Nanobody edits against a PilZ domain

A leucine on a strand of the target lies at the middle of this site, touched by all three binding loops of the starting nanobody. The target is a PilZ domain-containing protein from Geobacteraceae. Every structure and outcome here comes from computation, so a change in binding is a prediction and never a measurement.

Target sequence: MHGKKRSDQRFTLLSKGRMDINGAHYNCLVDNISTIGALIEVTASEQKHISVGETGILNTVLLSPVKFLCKVVRINLNQVGLQFVGN

Starting nanobody: QVQLQESGGGLVQAGGSLRLSCAASGRTSSIIVTGWFRKAPGKEREFVAAILSIGGRTYYADSVKGRFAFSRDNAKNTVYLQMNSLKPEDTAVYYCVATGSDIVLIRDEGWYEYWGQGTQVTVSS

Structure prediction before any mutation:
């Protein structure tokens, strides 16, 4: 439980993203990405159309454009928690 | 293509408050983050705070958490830094910064494209 709850604030990376769920596209900012998931920020209007348990594709930029298959696991205000799935 | 103009700096006694403003003009729709850095005499420029263009999440340097509060007025393309419980150590030139890049290290000054001219904040004991 230690360490994993906190990111290193000195290296807080923000990137542009797009979350694709069931043919709908949601612009977002990716502000906490790891090997297992990501935290994204969406608008209030977009958040209304996203539900926990939905599966989609996160498109973002790290060193180059990347895509992650992911499941929505948490929603809190404008923050959406994503768990990467590969299998 | 983005211009930033700071205001609200000045002289204040320790324990006092100031509110800094940063008005953005130009191609402001491309901005993903707006923030503040400060430069004190004899010190490196350091991160103070940032606010995201989507969702409004805020970030703070540890030295200002609980004392400074960042907010945004989208109708005016203006962000505000409310600075409370000011200390002599907060004396610095404060720079408004922004970027529209696809990726940014929020706390690293080298990743910000746009810089204001700076506004002086002086906290006397």
């Amino acid at each position: 439980m230690h360490g994993k709850k906190r990111s290193d604030q000195r290296f807080t990376l923000l990137s542009k993203g797009r979350m694709d769920i069931n043919g709908a596209h949601y612009n977002c900012l990716v502000d906490n990405i790891s090997t297992i998931g990501a935290l994204i920020e969406v608008t209030a209007s977009e958040q209304k159309h996203i539900s926990v348990g939905e599966t989609g594709i996160l498109n973002t930029v790290l060193l180059s454009p990347v895509k992650f298959l992911c499941k929505v696991v948490r929603i809190n205000l404008n923050q959406v928690g994503l768990q990467f799935v590969g299998n | 293509q983005v211009q930033l103009q700071e205001s609200g700096g000045g002289l204040v006694q320790a324990g006092g408050s100031l509110r800094l403003s940063c008005a953005a003009s130009g191609r402001t729709s491309s901005i993903i983050v707006t923030g503040w850095f400060r430069k004190a005499p004899g010190k490196e420029r350091e991160f103070v705070a940032a606010i995201l263009s989507i969702g409004g999440r805020t970030y703070y340097a540890d030295s200002v958490k609980g004392r400074f509060a960042f907010s945004r007025d989208n109708a005016k393309n203006t962000v505000y830094l409310q600075m409370n419980s000011l200390k002599p150590e907060d004396t610095a030139v404060y720079y408004c910064v922004a970027t529209g890049s696809d990726i940014v290290l929020i706390r690293d000054e080298g990743w910000y494209e746009y810089w204001g001219q700076g506004t002086q904040v002086t906290v006397s004991s």

Numbering runs sequentially along each chain, without an antibody scheme. The central leucine is the target's L14. The binder's CDR3 runs alongside it, pairing backbone to backbone with the target's T12, L14 and K16, while CDR1 and CDR2 reach the target's L29, and CDR2 also meets D31 and E41. Each mutant is made from and compared with the template, the best design so far. All edits are in the binder.

The mutant carrying R57S in CDR2 and L105T in CDR3 is predicted to be harmful. In the template, R57 forms a salt bridge with the target's D31 and leans on E41, while L105 covers the target's L13. The mutant has no reliable docked structure. Shortening either side chain could remove support, and the effects cannot be separated.

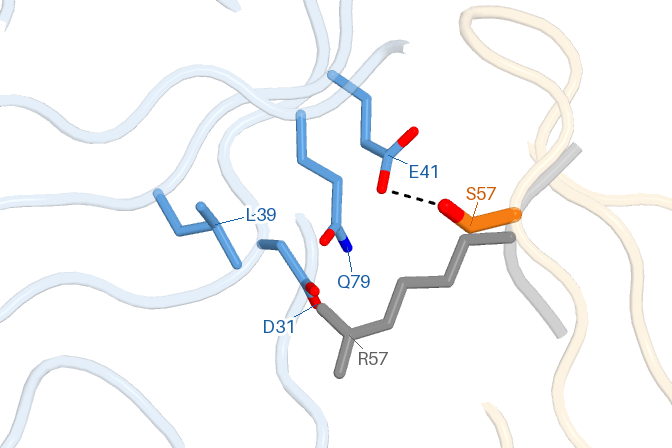
R57S near the target's D31, E41 and Q79, with the old side chain gray, the new one orange and target residues blue. In every panel, a dashed line is a polar contact in that particular model; the description keeps to bonds found in a majority of the models.

S101P, in CDR3, is computed to be strongly unfavorable. The serine only grazes the target's K16, yet the proline mutant cannot be placed with confidence. Proline restricts the backbone and may distort the neighboring binder residues, G100 and D102, which hydrogen bond to K16.

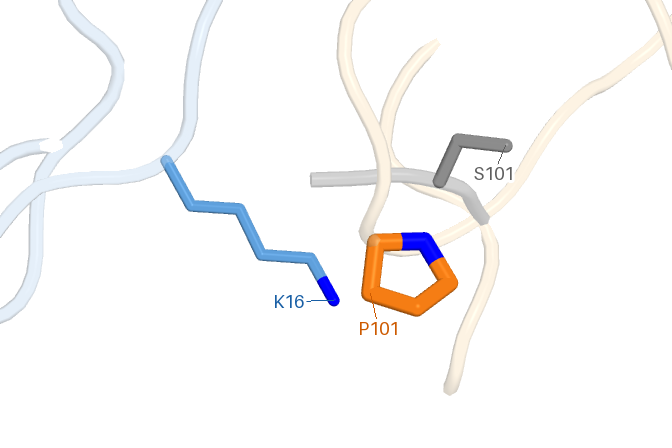
S101P laid onto the template's pose, beside the target's K16.

I103N, also in CDR3, is predicted to be helpful. Isoleucine rests against the target's L13, S15 and L62, whereas asparagine hydrogen bonds to S15 and the backbone of V61. An amide of similar size probably suits this spot because it satisfies polar groups that isoleucine only covers. The binder's R107 stops packing on the target's Q9. The template now carries N103.

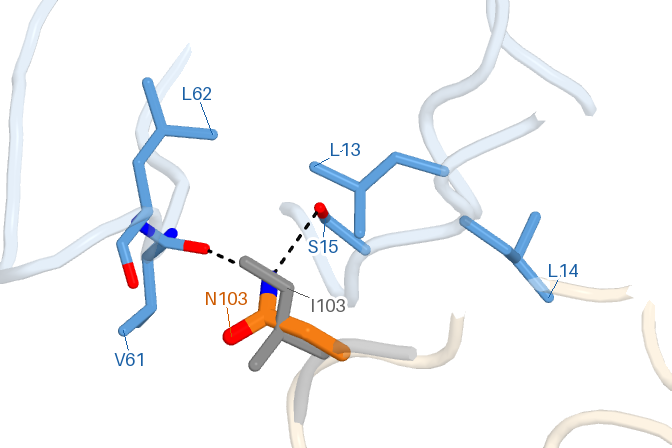
I103N among the target's L13, S15, V61 and L62.

For I32L in CDR1, the computed effect is unfavorable. Isoleucine touches the target's L14, K16 and L29, and leucine keeps K16 and L29 but leaves L14. The side chains are equally large and similarly greasy, so the position of the branch seems to matter.

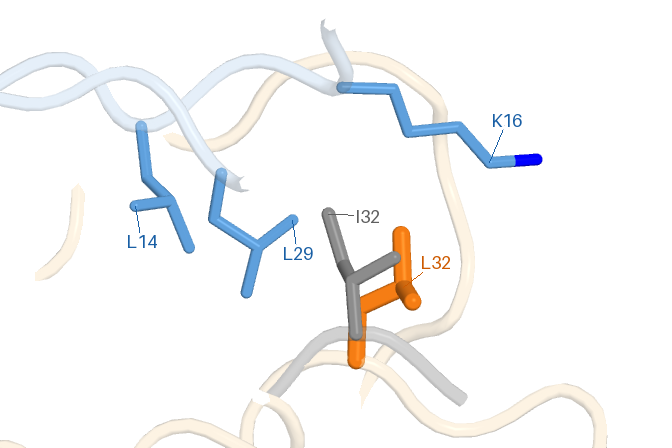
I32L with the target's L14, K16 and L29.

Combining S53P in CDR2 with L105Y is predicted to be harmful. Position 53 only brushes the target's L29 as either residue. Tyrosine keeps the contacts that L105 has in this template, with the target's F11 and L13, and adds T12. The contacts do not explain the loss, though proline may strain CDR2.

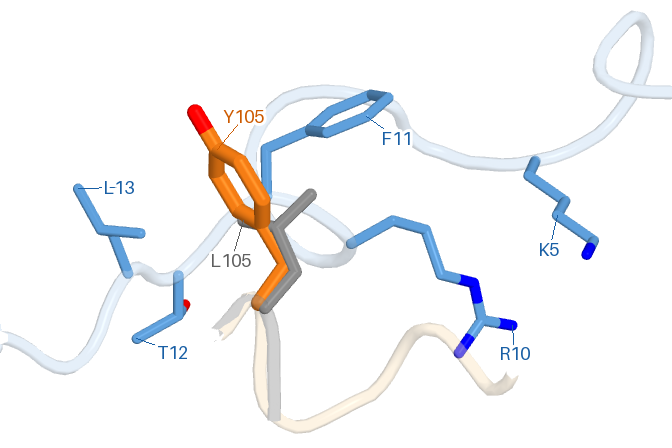
L105Y beside the target's F11, T12 and L13.

S29D in CDR1 together with L105R is computed to be favorable. Position 29 has no lasting contact before or after. R105 gives up the target's L13 but stays against F11 and hydrogen bonds to its backbone, a job suited to a long side chain with a polar tip. The binder's N103 and W111 now cover L13, and I54 reaches the target's N27, while I106 loses its backbone bond to T12. Neither edit is tested alone, and both enter the template.

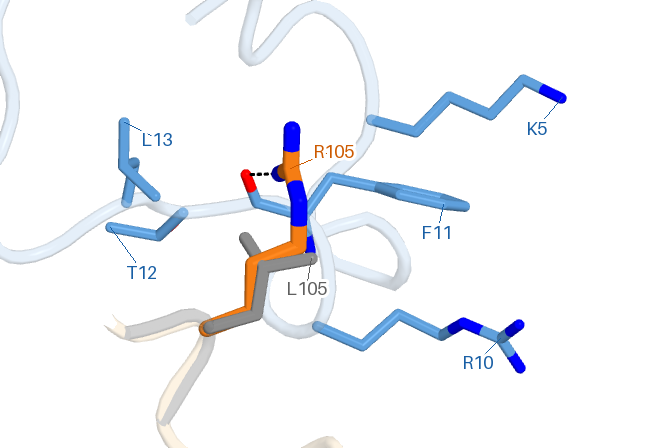
L105R beside the target's R10, F11, T12 and L13.

The mutant with N103L and W111F, both in CDR3, is predicted to be harmful. Leucine lies against the target's L13 and S15 but cannot make asparagine's hydrogen bonds. The smaller ring at 111 no longer holds on to L13, and the binder's V104 stops packing on the target's L14. Either edit could be responsible.

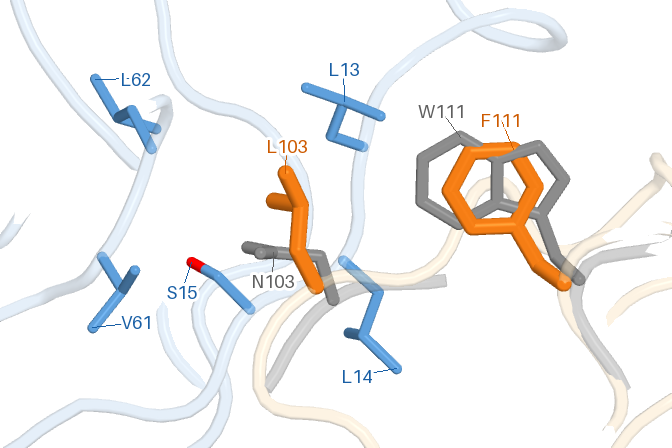
N103L and W111F around the target's L13, S15, V61 and L62.

Y59H in CDR2 with G100Q in CDR3 is predicted to be helpful. Histidine drops the tyrosine's hydrogen bond to the target's D31, and the binder's R57 moves its salt bridge from D31 to E41. Q100 keeps the backbone bond that glycine makes to the target's K16. The gain has no clear source in these contacts, although glutamine may stiffen the loop. The template takes both edits.

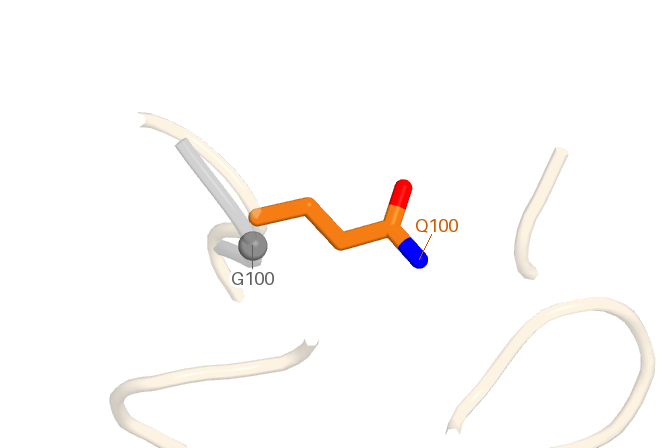
G100Q, with no target residue close enough to be drawn.

L52A in CDR2 is computed to be very unfavorable. Leucine sits against the target's L14, L29 and E41, while alanine scarcely reaches the leucines, and the binder's V104 also loses its packing on L14. The short side chain probably leaves a gap in the hydrophobic center. R57 regains the target's D31 and I106 its bond to T12, without making up the loss.

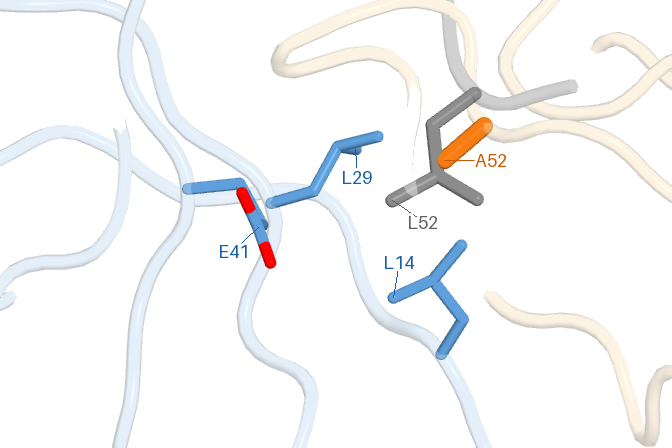
L52A facing the target's L14, L29 and E41.

With R57G, the predicted harm is large. The template's arginine lies along the target's E41 and Q79 and pairs its charge with E41. Glycine offers neither reach nor charge, and no dependable binding arrangement emerges. This acidic edge appears to need a long, positive partner.

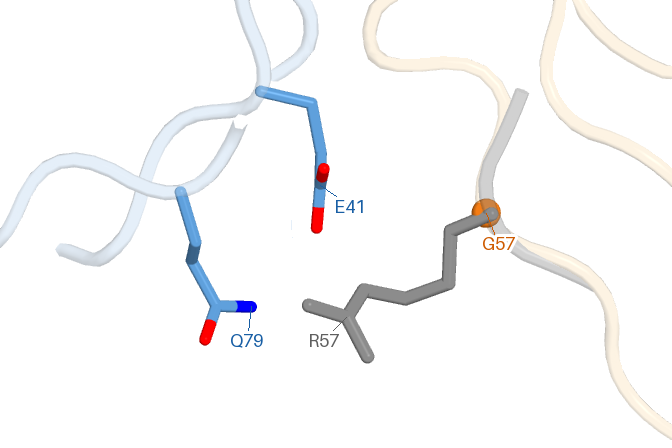
R57G laid onto the template's pose, near the target's E41 and Q79.

S30M in CDR1 is predicted to be severely harmful. Serine makes only glancing contact with the target's K16, and the mutant's placement is uncertain. So faint a contact does not explain the result; a small polar residue may be needed to shape the loop.

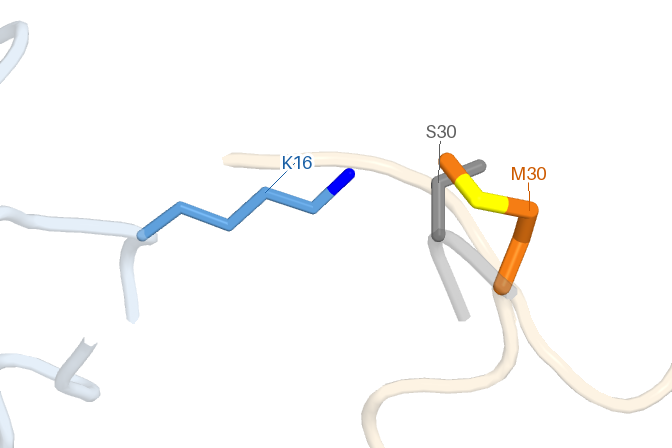
S30M near the target's K16.

The computed effect of N103A is strongly unfavorable. Alanine still touches the target's L13 and S15, but the hydrogen bonds to S15 and V61 disappear, as does the packing of the binder's D102 on V61. Since both isoleucine and alanine do worse than asparagine, its polar amide is the likely advantage.

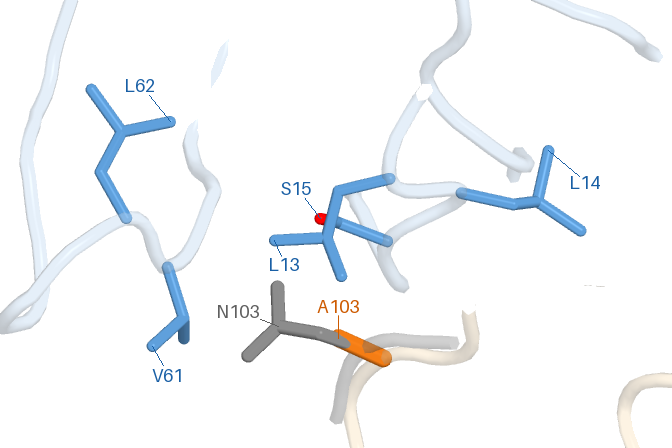
N103A among the target's L13, S15, V61 and L62.

S30I and V33L, paired in CDR1, are predicted to be very harmful. I30 loses serine's faint touch on the target's K16, while L33 presses on L14, which valine hardly reaches. The binder's R57 swaps E41 for D31, H59 bonds to D31, I106 bonds to T12, and W111 leaves L13. The new contacts bring no net benefit. A bulky residue at 30 is again a suspect, but V33L may contribute.

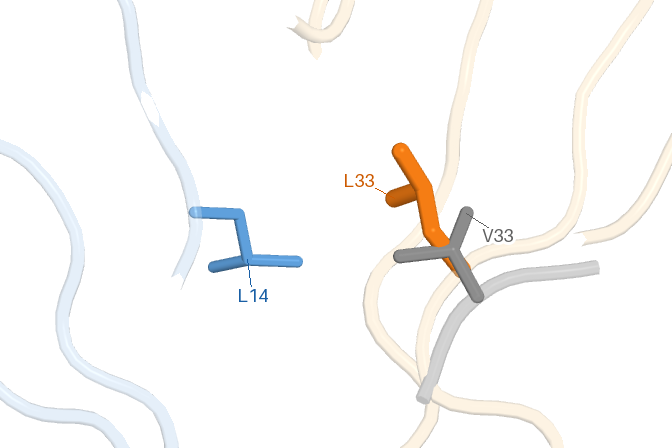
V33L beside the target's L14.

The CDR2 pair S53K and I54V is computed to be highly unfavorable. In the template, S53 skims the target's L29, and I54 spreads over N27, C28, L29 and V42. The mutant yields no trustworthy complex. Valine may underfill that patch, or lysine may crowd it.

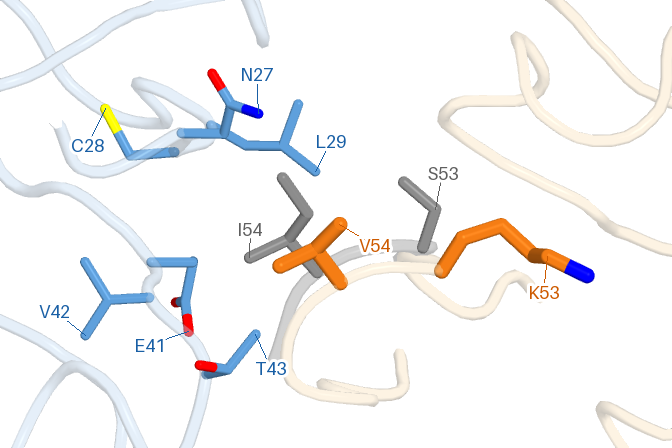
S53K and I54V laid onto the template's pose, near the target's N27, C28, L29 and V42.

I54N with R57H is predicted to do great harm. Asparagine replaces a hydrophobic contact with the target's L29 and V42, and histidine, shorter than arginine and mostly neutral, is a poor salt bridge partner for E41. Both are plausible causes, but the mutant's position is too uncertain to show new contacts.

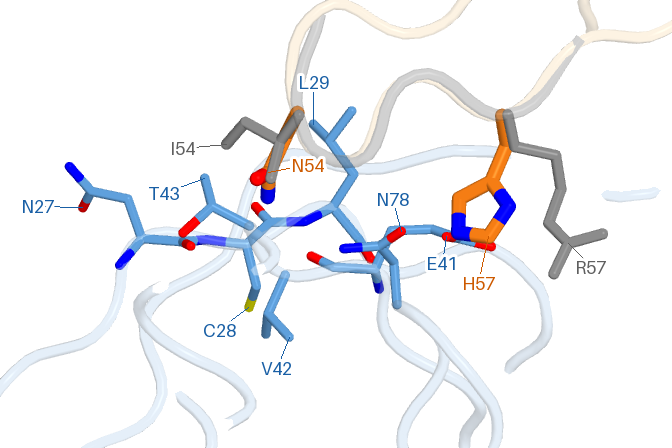
I54N and R57H laid onto the template's pose, near the target's L29, E41 and V42.

Making N103S and V104Y together in CDR3 is computed to be strongly unfavorable, and the docking becomes unreliable. Serine may be too short to bridge the target's S15 and V61 as asparagine does. V104 both pairs with the backbone of the target's L14 and packs against that residue, where a tyrosine ring may not fit.

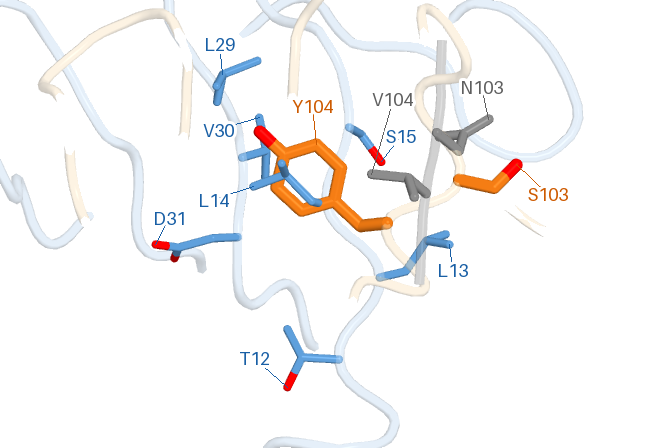
N103S and V104Y laid onto the template's pose, near the target's L13, L14, S15 and L29.

V104M alone is predicted to be very harmful. Methionine could in principle keep valine's backbone bond to the target's L14, yet no convincing complex forms. Valine is compact and favors an extended strand, so the longer, more flexible side chain may upset the pairing.

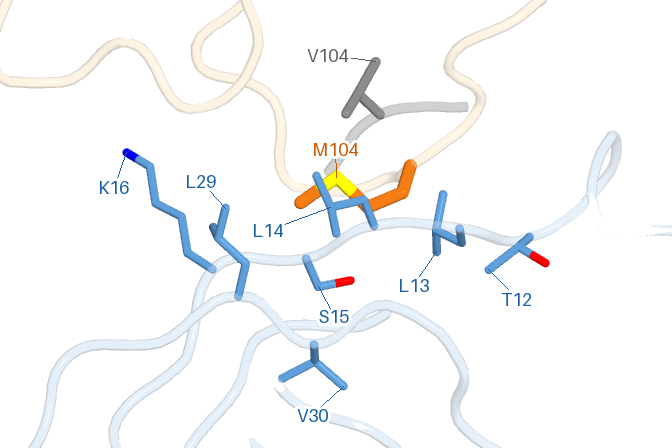
V104M laid onto the template's pose, near the target's L14, K16 and L29.

For Q100G with N103G, the computed change is severely unfavorable. The mutant has no well-defined placement. G103 cannot supply the side-chain bonds to the target's S15 and V61. Earlier templates bond to the target's K16 with glycine at 100, so position 103 is the likelier cause, though the glycines may loosen CDR3 together.

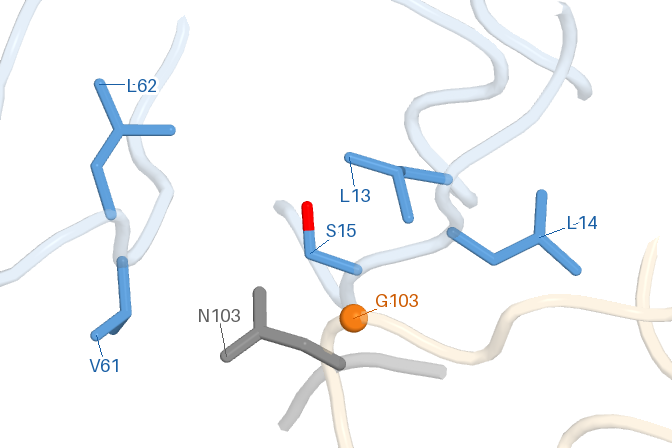
N103G among the target's L13, S15, V61 and L62.

R57F is predicted to be strongly harmful. Phenylalanine has bulk to set against the target's E41 and Q79 but no charge for a salt bridge, and where the mutant sits is unresolved. Together with the glycine result, this suggests that size cannot replace arginine's chemistry.

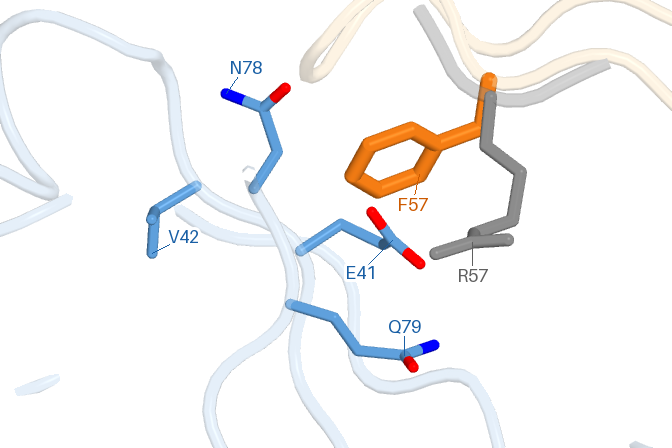
R57F laid onto the template's pose, near the target's E41, N78 and Q79.

The best design overall is the template carrying S29D, Y59H, G100Q, I103N and L105R. It is predicted to bind far better than the starting nanobody, with moderate confidence in the modelled interface.

Its sequence: QVQLQESGGGLVQAGGSLRLSCAASGRTDSIIVTGWFRKAPGKEREFVAAILSIGGRTHYADSVKGRFAFSRDNAKNTVYLQMNSLKPEDTAVYYCVATQSDNVRIRDEGWYEYWGQGTQVTVSS

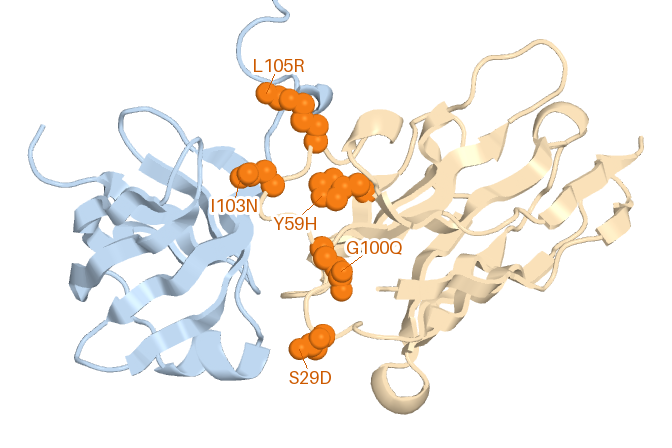
The whole final complex, with the target pale blue, the binder pale orange and side chains that differ from the start as orange spheres.

The predictions favor a binder whose CDR3 pairs with the target's backbone at L14 and K16, with an acidic D102 for the lysine and a compact V104 against the leucine. They favor asparagine at 103, bonding to the target's S15 and V61. The best design also sets R105 against the target's F11 and W111 against L13, though neither is tested in isolation. Over the target's L14, L29 and V42, the preference is for branched hydrophobic side chains at binder positions 32, 52 and 54, and beside E41 it is for arginine at 57.

The predictions argue against shrinking the binder's L52, removing the charge at 57, giving up the amide at 103, enlarging residues 30 or 104, and placing proline at 101. Even residues that hardly touch the target can matter, and added contact does not by itself improve predicted binding.